Biochemist: How does a small protein grip a surface that mixes greasy side chains with charged ones, when burying either kind against the wrong partner is costly? That is the problem posed by this site on the putative HNH nuclease YajD, from Eubacteriales.

Target sequence: MALKKLCAKCGRIIDYGNRYCDRCQVIADKMKKDRSKNYNRNNRDKETQSFYNSSEWKAIVSVVKLRDQGLCLHCLSKNKLSYYNAIHHIEELKENKDKALDIDNLICLCRSCHAKIHSEYKTKNKSELQNKLRELVGGYNKVL

Starting binder, 63 residues: QEITVSKEELKMAKAHYKRAKKLYKKLKKKSDKSDAYERMLKHAYKILKRAKARYKFALKLQQ

Predicted structure:
Amino acid sequence: MALKKLCAKCGRIIDYGNRYCDRCQVIADKMKKDRSKNYNRNNRDKETQSFYNSSEWKAIVSVVKLRDQGLCLHCLSKNKLSYYNAIHHIEELKENKDKALDIDNLICLCRSCHAKIHSEYKTKNKSELQNKLRELVGGYNKVL
Amino acid sequence: QEITVSKEELKMAKAHYKRAKKLYKKLKKKSDKSDAYERMLKHAYKILKRAKARYKFALKLQQ
């Protein structure tokens, strides 16, 4: 009686000693090949990781938190107090690396506002939302 | 109508000023300054000036 196990990908019953069934093995081999081809493109991900570990990024995070007093500026614009959860790039890092350390491109947001804004960034409303966020940063600096 | 400042508001203004001063001093110590770091240092100084002015104003209104 041969030992049985489940295919690691689809869950079909297969003989012990194989990780995948025949169909999933073909897919896994193709994915392994595609992963090798894409490895050099992931060098940009290493650049991004290095950026977020940089002393410059850590310093600007401290300045932005101090500027926004640790509050979500989007909530504050609606007369609500909420602590920030993330510092958001108004023009995203992949969109414009030249503004990655531009304080006027950075805004403190709470978790819920950050999630809503990311969702809306996937729509045609992105540019309008970016302008709104720029106004929040600019207006907060003038009032304070 | 009289404009006054609570003890809690004064305490918060002082704490914010002290944090701004500490951050500015830390950033200014760095000898290697890129253009981006220079811009950040200017912003930190602006925040410090504003925080100082607010704290001084809050002190005047405490009475």
């Amino acid at each position: 009686m041969a030992l049985k196990k489940l295919c690691a990908k689809c869950g079909r019953i297969i003989d012990y000693g194989n990780r995948y069934c025949d169909r999933c093995q073909v897919i896994a081999d193709k994915m392994k090949k595609d992963r090798s081809k894409n490895y050099n493109r992931n060098n940009r991900d290493k650049e991004t990781q290095s950026f977020y570990n940089s002393s410059e990024w850590k310093a600007i995070v401290s300045v932005v938190k101090l500027r926004d007093q640790g509050l979500c500026l989007h909530c504050l614009s609606k007369n609500k107090l909420s602590y920030y959860n993330a510092i958001h790039h108004i023009e995203e890092l992949k969109e414009n690396k030249d503004k990655a350390l531009d304080i006027d491109n950075l805004i403190c947001l709470c978790r819920s506002c950050h999630a809503k804004i990311h969702s809306e960034y996937k729509t045609k409303n992105k540019s309008e939302l970016q302008n709104k966020l720029r106004e929040l940063v600019g207006g907060y600096n003038k009032v304070l | 109508q009289e404009i006054t400042v609570s003890k809690e508001e004064l305490k918060m203004a002082k704490a914010h000023y002290k944090r701004a001063k500490k951050l500015y001093k830390k950033l200014k110590k760095k000898s290697d300054k890129s253009d981006a770091y220079e811009r950040m240092l200017k912003h930190a100084y602006k925040i410090l000036k504003r925080a100082k002015a607010r704290y001084k104003f809050a002190l005047k209104l405490q009475q």

Structural biologist: All the structures and outcomes here are computed, and none is measured. The target offers helical residues, including E56, A59, I60, V63, L66 and R67, plus loop residues such as I103 and L144. The binder faces them with H16, A20 and L23 from its first helix and M40, H43, I47, R50 and R54 from its second. Each round edits the baseline, the best binder so far.

Biochemist: If built, would a variant with K30Q and R39W beat the baseline?

Structural biologist: Probably not; it is predicted to fall far short, with no reliable pose. Binder loop residue K30 only grazes target E56, and R39 has no steady partner, so the old contacts don't explain this.

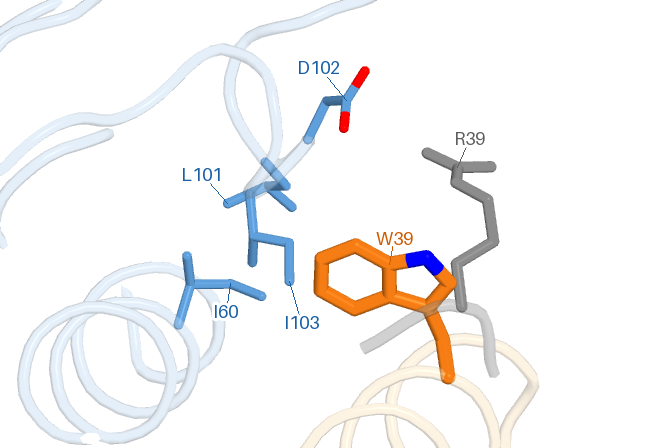
R39W near target I60, L101, D102 and I103, with the old side chain gray, the new one orange and target residues blue. Only one of the repeated predictions is pictured each time, with dashes for its possible hydrogen bonds; the text follows the consensus of the predictions, so the two can differ.

Biochemist: I need something at least as good as the baseline. Does L23H with K30R clear that bar?

Structural biologist: No, it is predicted to be far worse. L23 rests against target S62, V63 and L66, and the variant finds no convincing placement. A polar ring may suit that greasy patch poorly, though K30R could contribute.

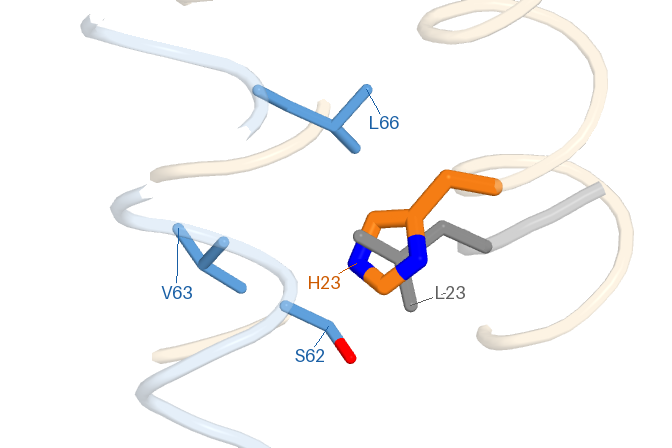
L23H with target S62, V63 and L66.

Biochemist: Does Y37W with R54K favor binding?

Structural biologist: It does in the prediction, and becomes the baseline. Y37, on the second helix, hardly reaches target A59, whereas tryptophan lies against E56 and A59. K54 loosens arginine's contact with target L144 and brushes Q69. The broader ring is the likelier benefit, but neither edit appears alone.

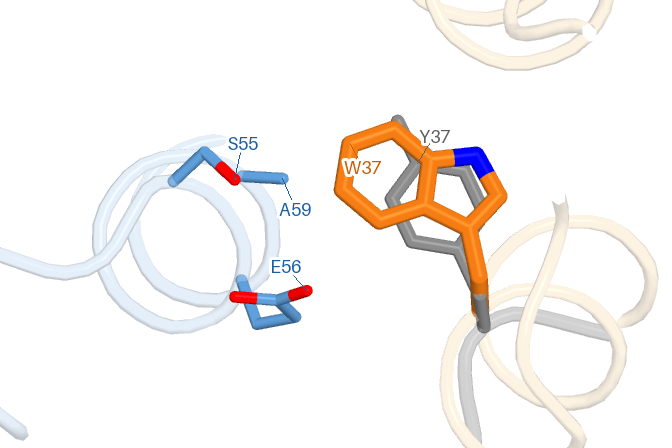
Y37W with target S55, E56 and A59.

Biochemist: Would H16F with A20R outdo that baseline?

Structural biologist: Probably not; it is expected to do far worse. Both original residues touch target L66, with H16 also meeting Q69, and the variant has no dependable pose. Arginine may crowd alanine's space.

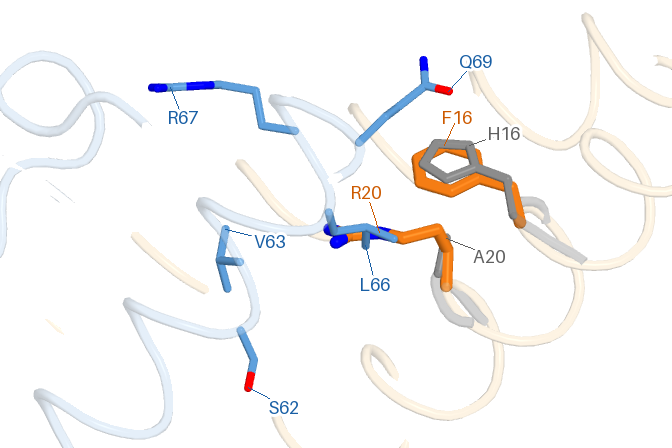
H16F and A20R laid onto the earlier pose, with target S62, V63, L66, R67 and Q69.

Biochemist: Does H16N at least match the baseline?

Structural biologist: No, predicted binding is worse. Asparagine only skims target L66 and loses Q69, suggesting that histidine's ring supplies useful surface.

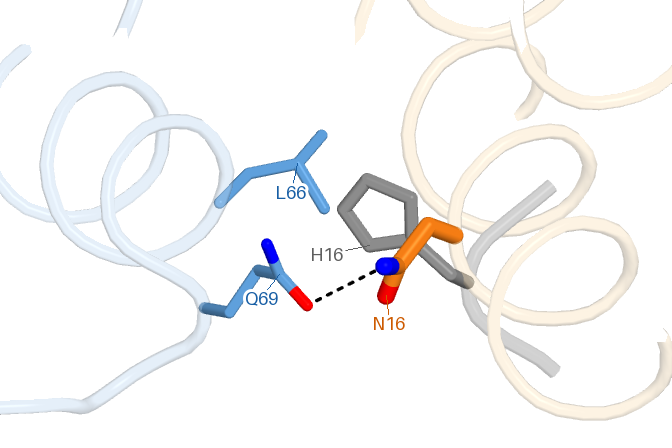
H16N with target L66 and Q69.

Biochemist: Does A20V with R50N help or hinder?

Structural biologist: It is predicted to hinder greatly, leaving no credible pose. A20 sits against target L66, while R50 now just brushes N141 and L144. Like arginine, valine may be too big at position 20, but neither comes alone.

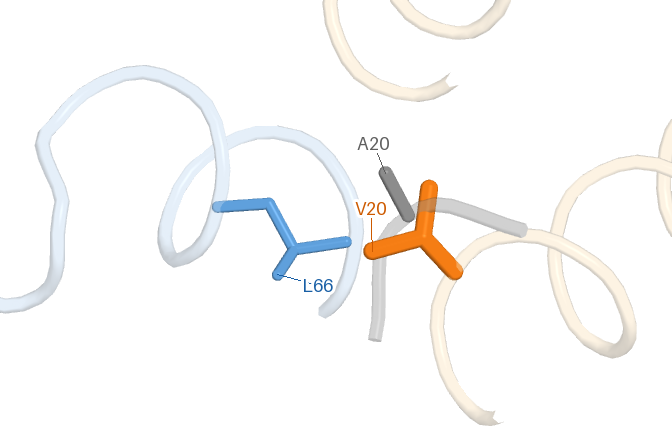
A20V with target L66.

Biochemist: Would L23K bind better than the baseline?

Structural biologist: Probably not; it is modelled as far worse. Leucine's packing on target S62 and V63 gives way to an uncertain pose, presumably because burying a charge there is expensive.

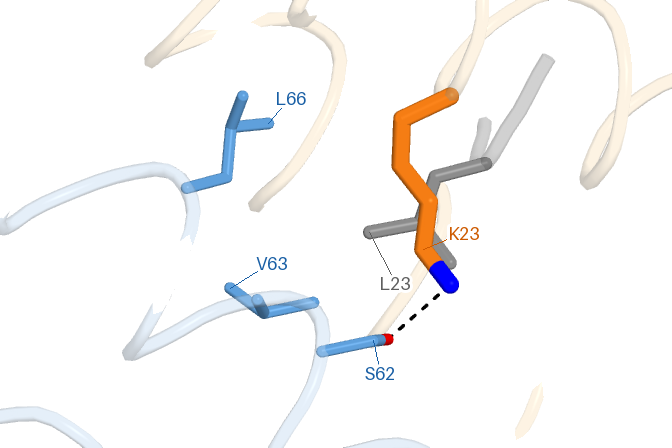
L23K with target S62, V63 and L66.

Biochemist: Does L23Y with M40Y hold the baseline's level?

Structural biologist: No, it is predicted to drop far below, without a trustworthy pose. M40 covers target A59, I60 and V63, next to L23's patch. Large rigid rings may not fit both places together.

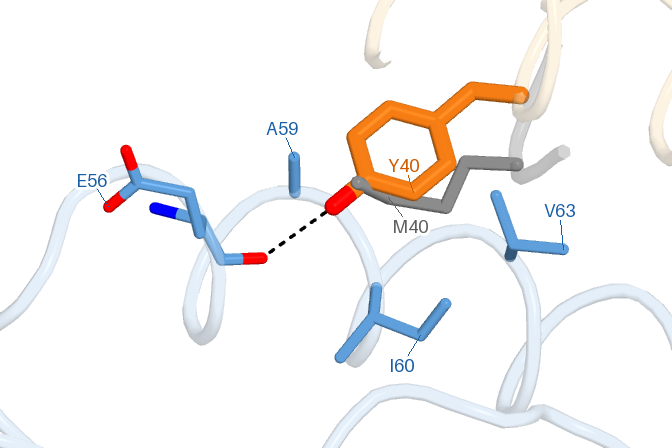
M40Y with target E56, A59, I60 and V63.

Biochemist: What does H43Y do for binding?

Structural biologist: It is predicted to favor it, and carries forward. Histidine contacts target I103; tyrosine keeps that, adds R67 and hydrogen-bonds to D104, while binder M40 also reaches I103. A longer ring tipped with a hydroxyl seems to suit this border between greasy and charged residues.

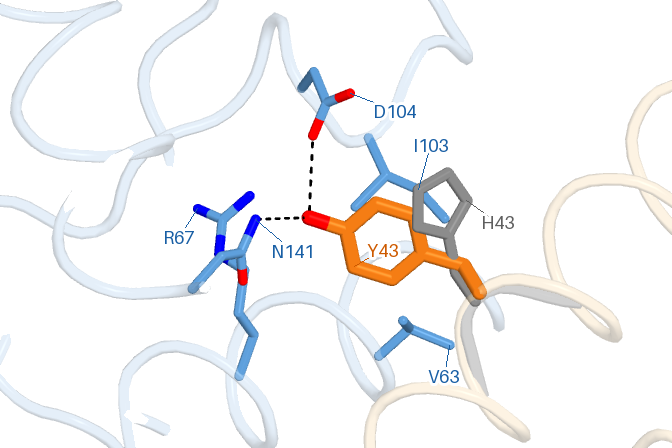
H43Y with target V63, R67, I103, D104 and N141.

Biochemist: Would K30R with Y43M beat the new baseline?

Structural biologist: Probably not; predicted binding is far weaker. Methionine touches target V63 and I103 but gives up R67 and the D104 bond. Position 30 merely shifts from grazing target S55 to grazing A59, and binder A20 and W37 lose their packing. I suspect the missing tyrosine, though K30R isn't excluded.

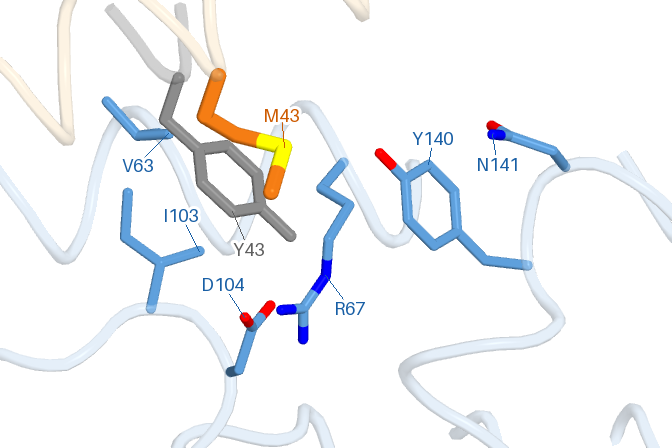
Y43M with target V63, R67, I103, D104, Y140 and N141.

Biochemist: Does L23D clear the bar?

Structural biologist: No, it is computed to fall far short. No firm pose replaces leucine's fit against target S62, V63 and L66. This patch apparently resists either charge.

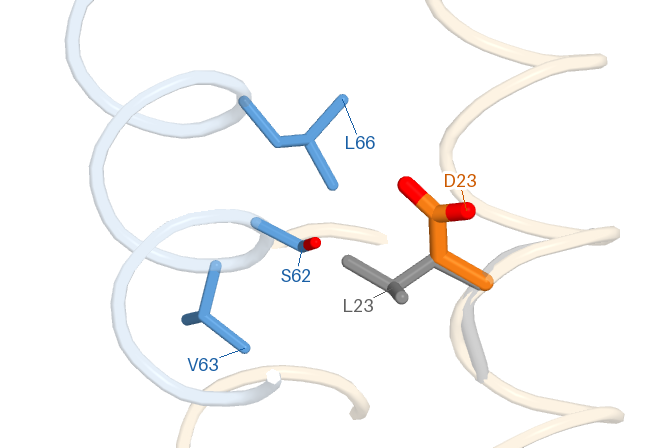
L23D laid onto the earlier pose, with target S62, V63 and L66.

Biochemist: Is L23Y with I47M favorable or unfavorable?

Structural biologist: Strongly unfavorable in the prediction, with the pose unresolved. I47 lies on target L66 and R67, so both edits alter the cover over L66. Their effects can't be separated.

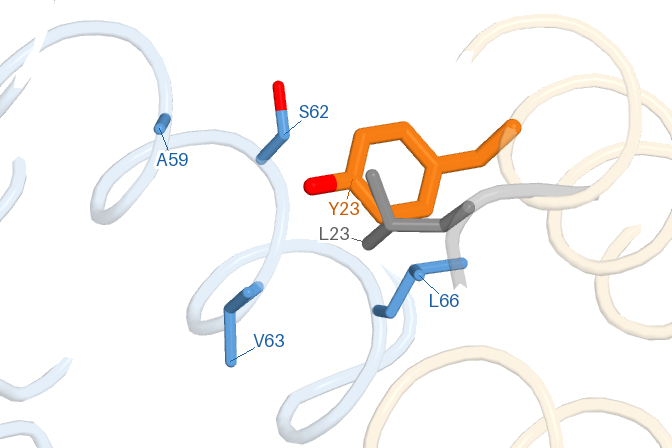
L23Y with target A59, S62, V63 and L66.

Biochemist: Would L23F with R50Y come out ahead?

Structural biologist: Probably not; it is predicted to trail badly. Phenylalanine keeps leucine's partners, but Y50 trades target L144 and N141, including a backbone hydrogen bond to the latter, for Y140. The pose shifts. Binder K46 gains target Y140 and N141, H16 swaps packing on target L66 for a backbone bond, and W37 loses E56 and A59. The new contacts seemingly don't repay the old.

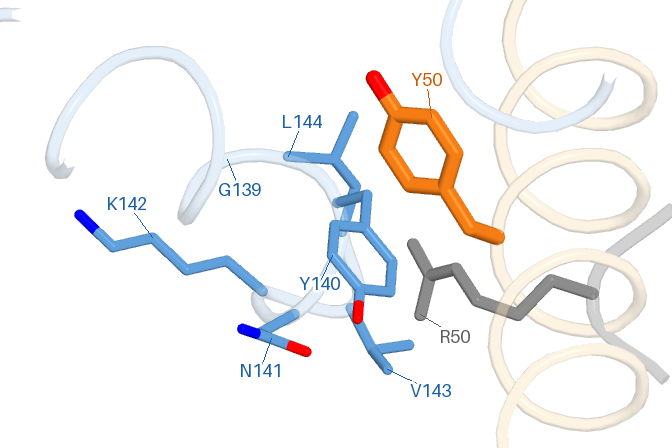
R50Y with target G139, Y140, N141, K142, V143 and L144.

Biochemist: Is M40I with I47V at least as good as the baseline?

Structural biologist: Yes, it is predicted to surpass it, and takes its place. I40 keeps target A59 and I60, exchanging V63 and I103 for E56, while V47 keeps L66 and R67. Binder H16, K30 and S34 gain hydrogen bonds to the target's L66 backbone, S55 and E56, respectively, although Y43 loses R67 and D104. The compact pair may let the helices settle more snugly.

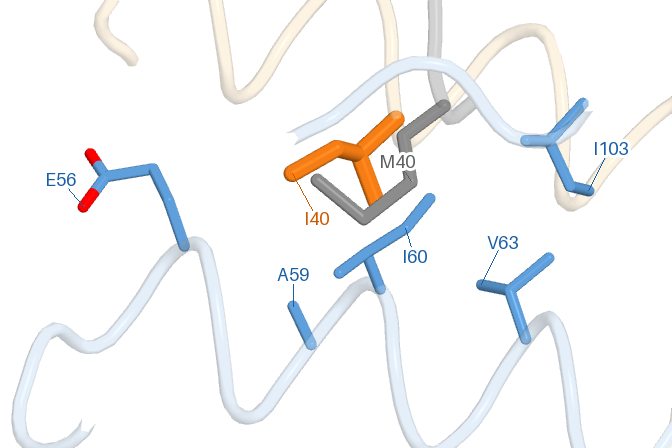
M40I with target E56, A59, I60, V63 and I103.

Biochemist: Does R39K with I40L favor binding?

Structural biologist: It is predicted to disfavor it heavily. Lysine loses arginine's faint touch on target L101 and D102. Leucine keeps target A59 and I60 but drops E56, as does binder S34. Where the side chain branches may matter, though R39K clouds that inference.

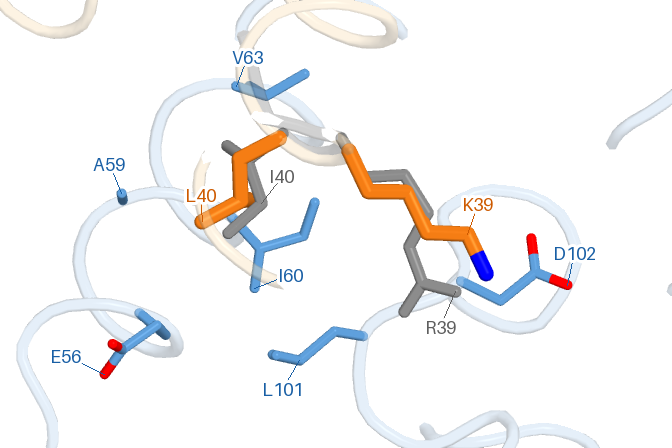
I40L and R39K with target E56, A59, I60, V63, L101 and D102.

Biochemist: Would L23Y with R39D beat the baseline?

Structural biologist: Probably not; it is predicted to fall short. Here tyrosine keeps leucine's partners and hydrogen-bonds to target A59's backbone, so a ring can fit. D39 has no steady partner. Binder K46 gains a salt bridge to target D104, but the K30 and S34 bonds disappear, perhaps outweighing the gains.

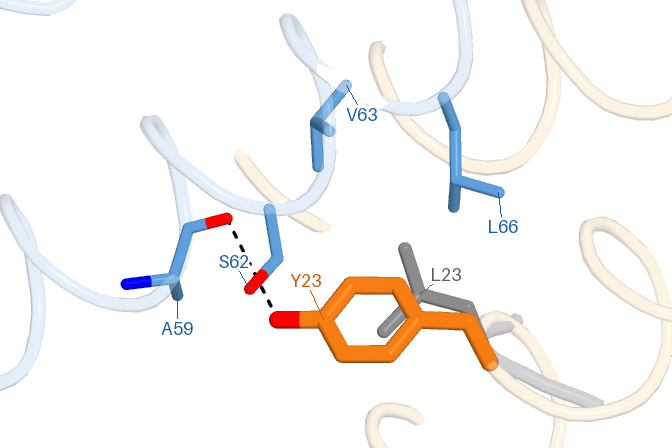
L23Y with target A59, S62, V63 and L66, the old binder laid onto the new pose.

Biochemist: Does L23I with R50H meet the bar?

Structural biologist: Yes, it is predicted to be about even, so the baseline stays. Isoleucine keeps target S62 and L66 but loses V63, while histidine sits more fully on L144 than arginine does. Binder L27 gains target A59, and binder A44 picks up V63, plausibly compensating.

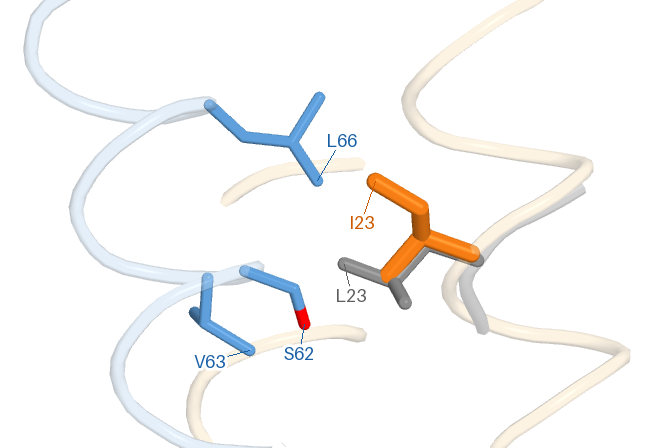
L23I with target S62, V63 and L66.

Biochemist: Which design is best overall?

Structural biologist: The one carrying Y37W, M40I, H43Y, I47V and R54K. Its predicted binding is far better than the start's, with a confidently modelled interface.

Final binder: QEITVSKEELKMAKAHYKRAKKLYKKLKKKSDKSDAWERILKYAYKVLKRAKAKYKFALKLQQ

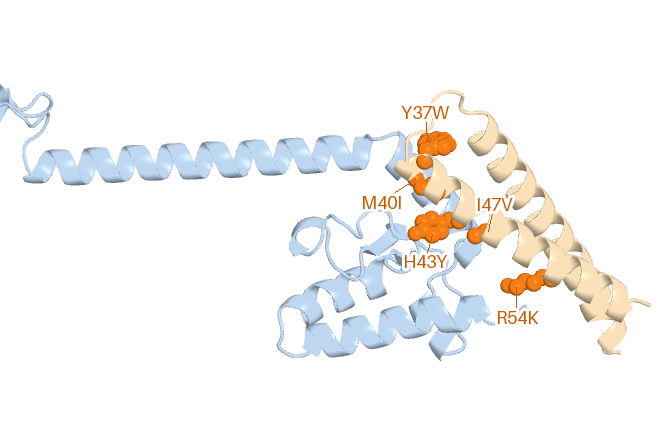
The final complex, target pale blue and binder pale orange, with side chains that differ from the start as orange spheres.

Biochemist: So what does this target want?

Structural biologist: The predictions favor compact hydrophobic side chains along the target helix: binder L23 on S62, V63 and L66, I40 on E56, A59 and I60, and V47 on L66 and R67. Around them they favor rings: binder H16 on target L66 and Q69, W37 on S55, E56 and A59, and Y43, which in the final model packs on I60, D102 and I103 and hydrogen-bonds to D102. Binder K30 and S34 add hydrogen bonds at the edge, and K54 rests on target L144.

The predictions argue most clearly against charge at binder position 23 and against shrinking H16 to asparagine. Less certainly, since those edits come in pairs, they discourage rings at 23, enlarging A20, leucine or tyrosine at 40, and giving up Y43.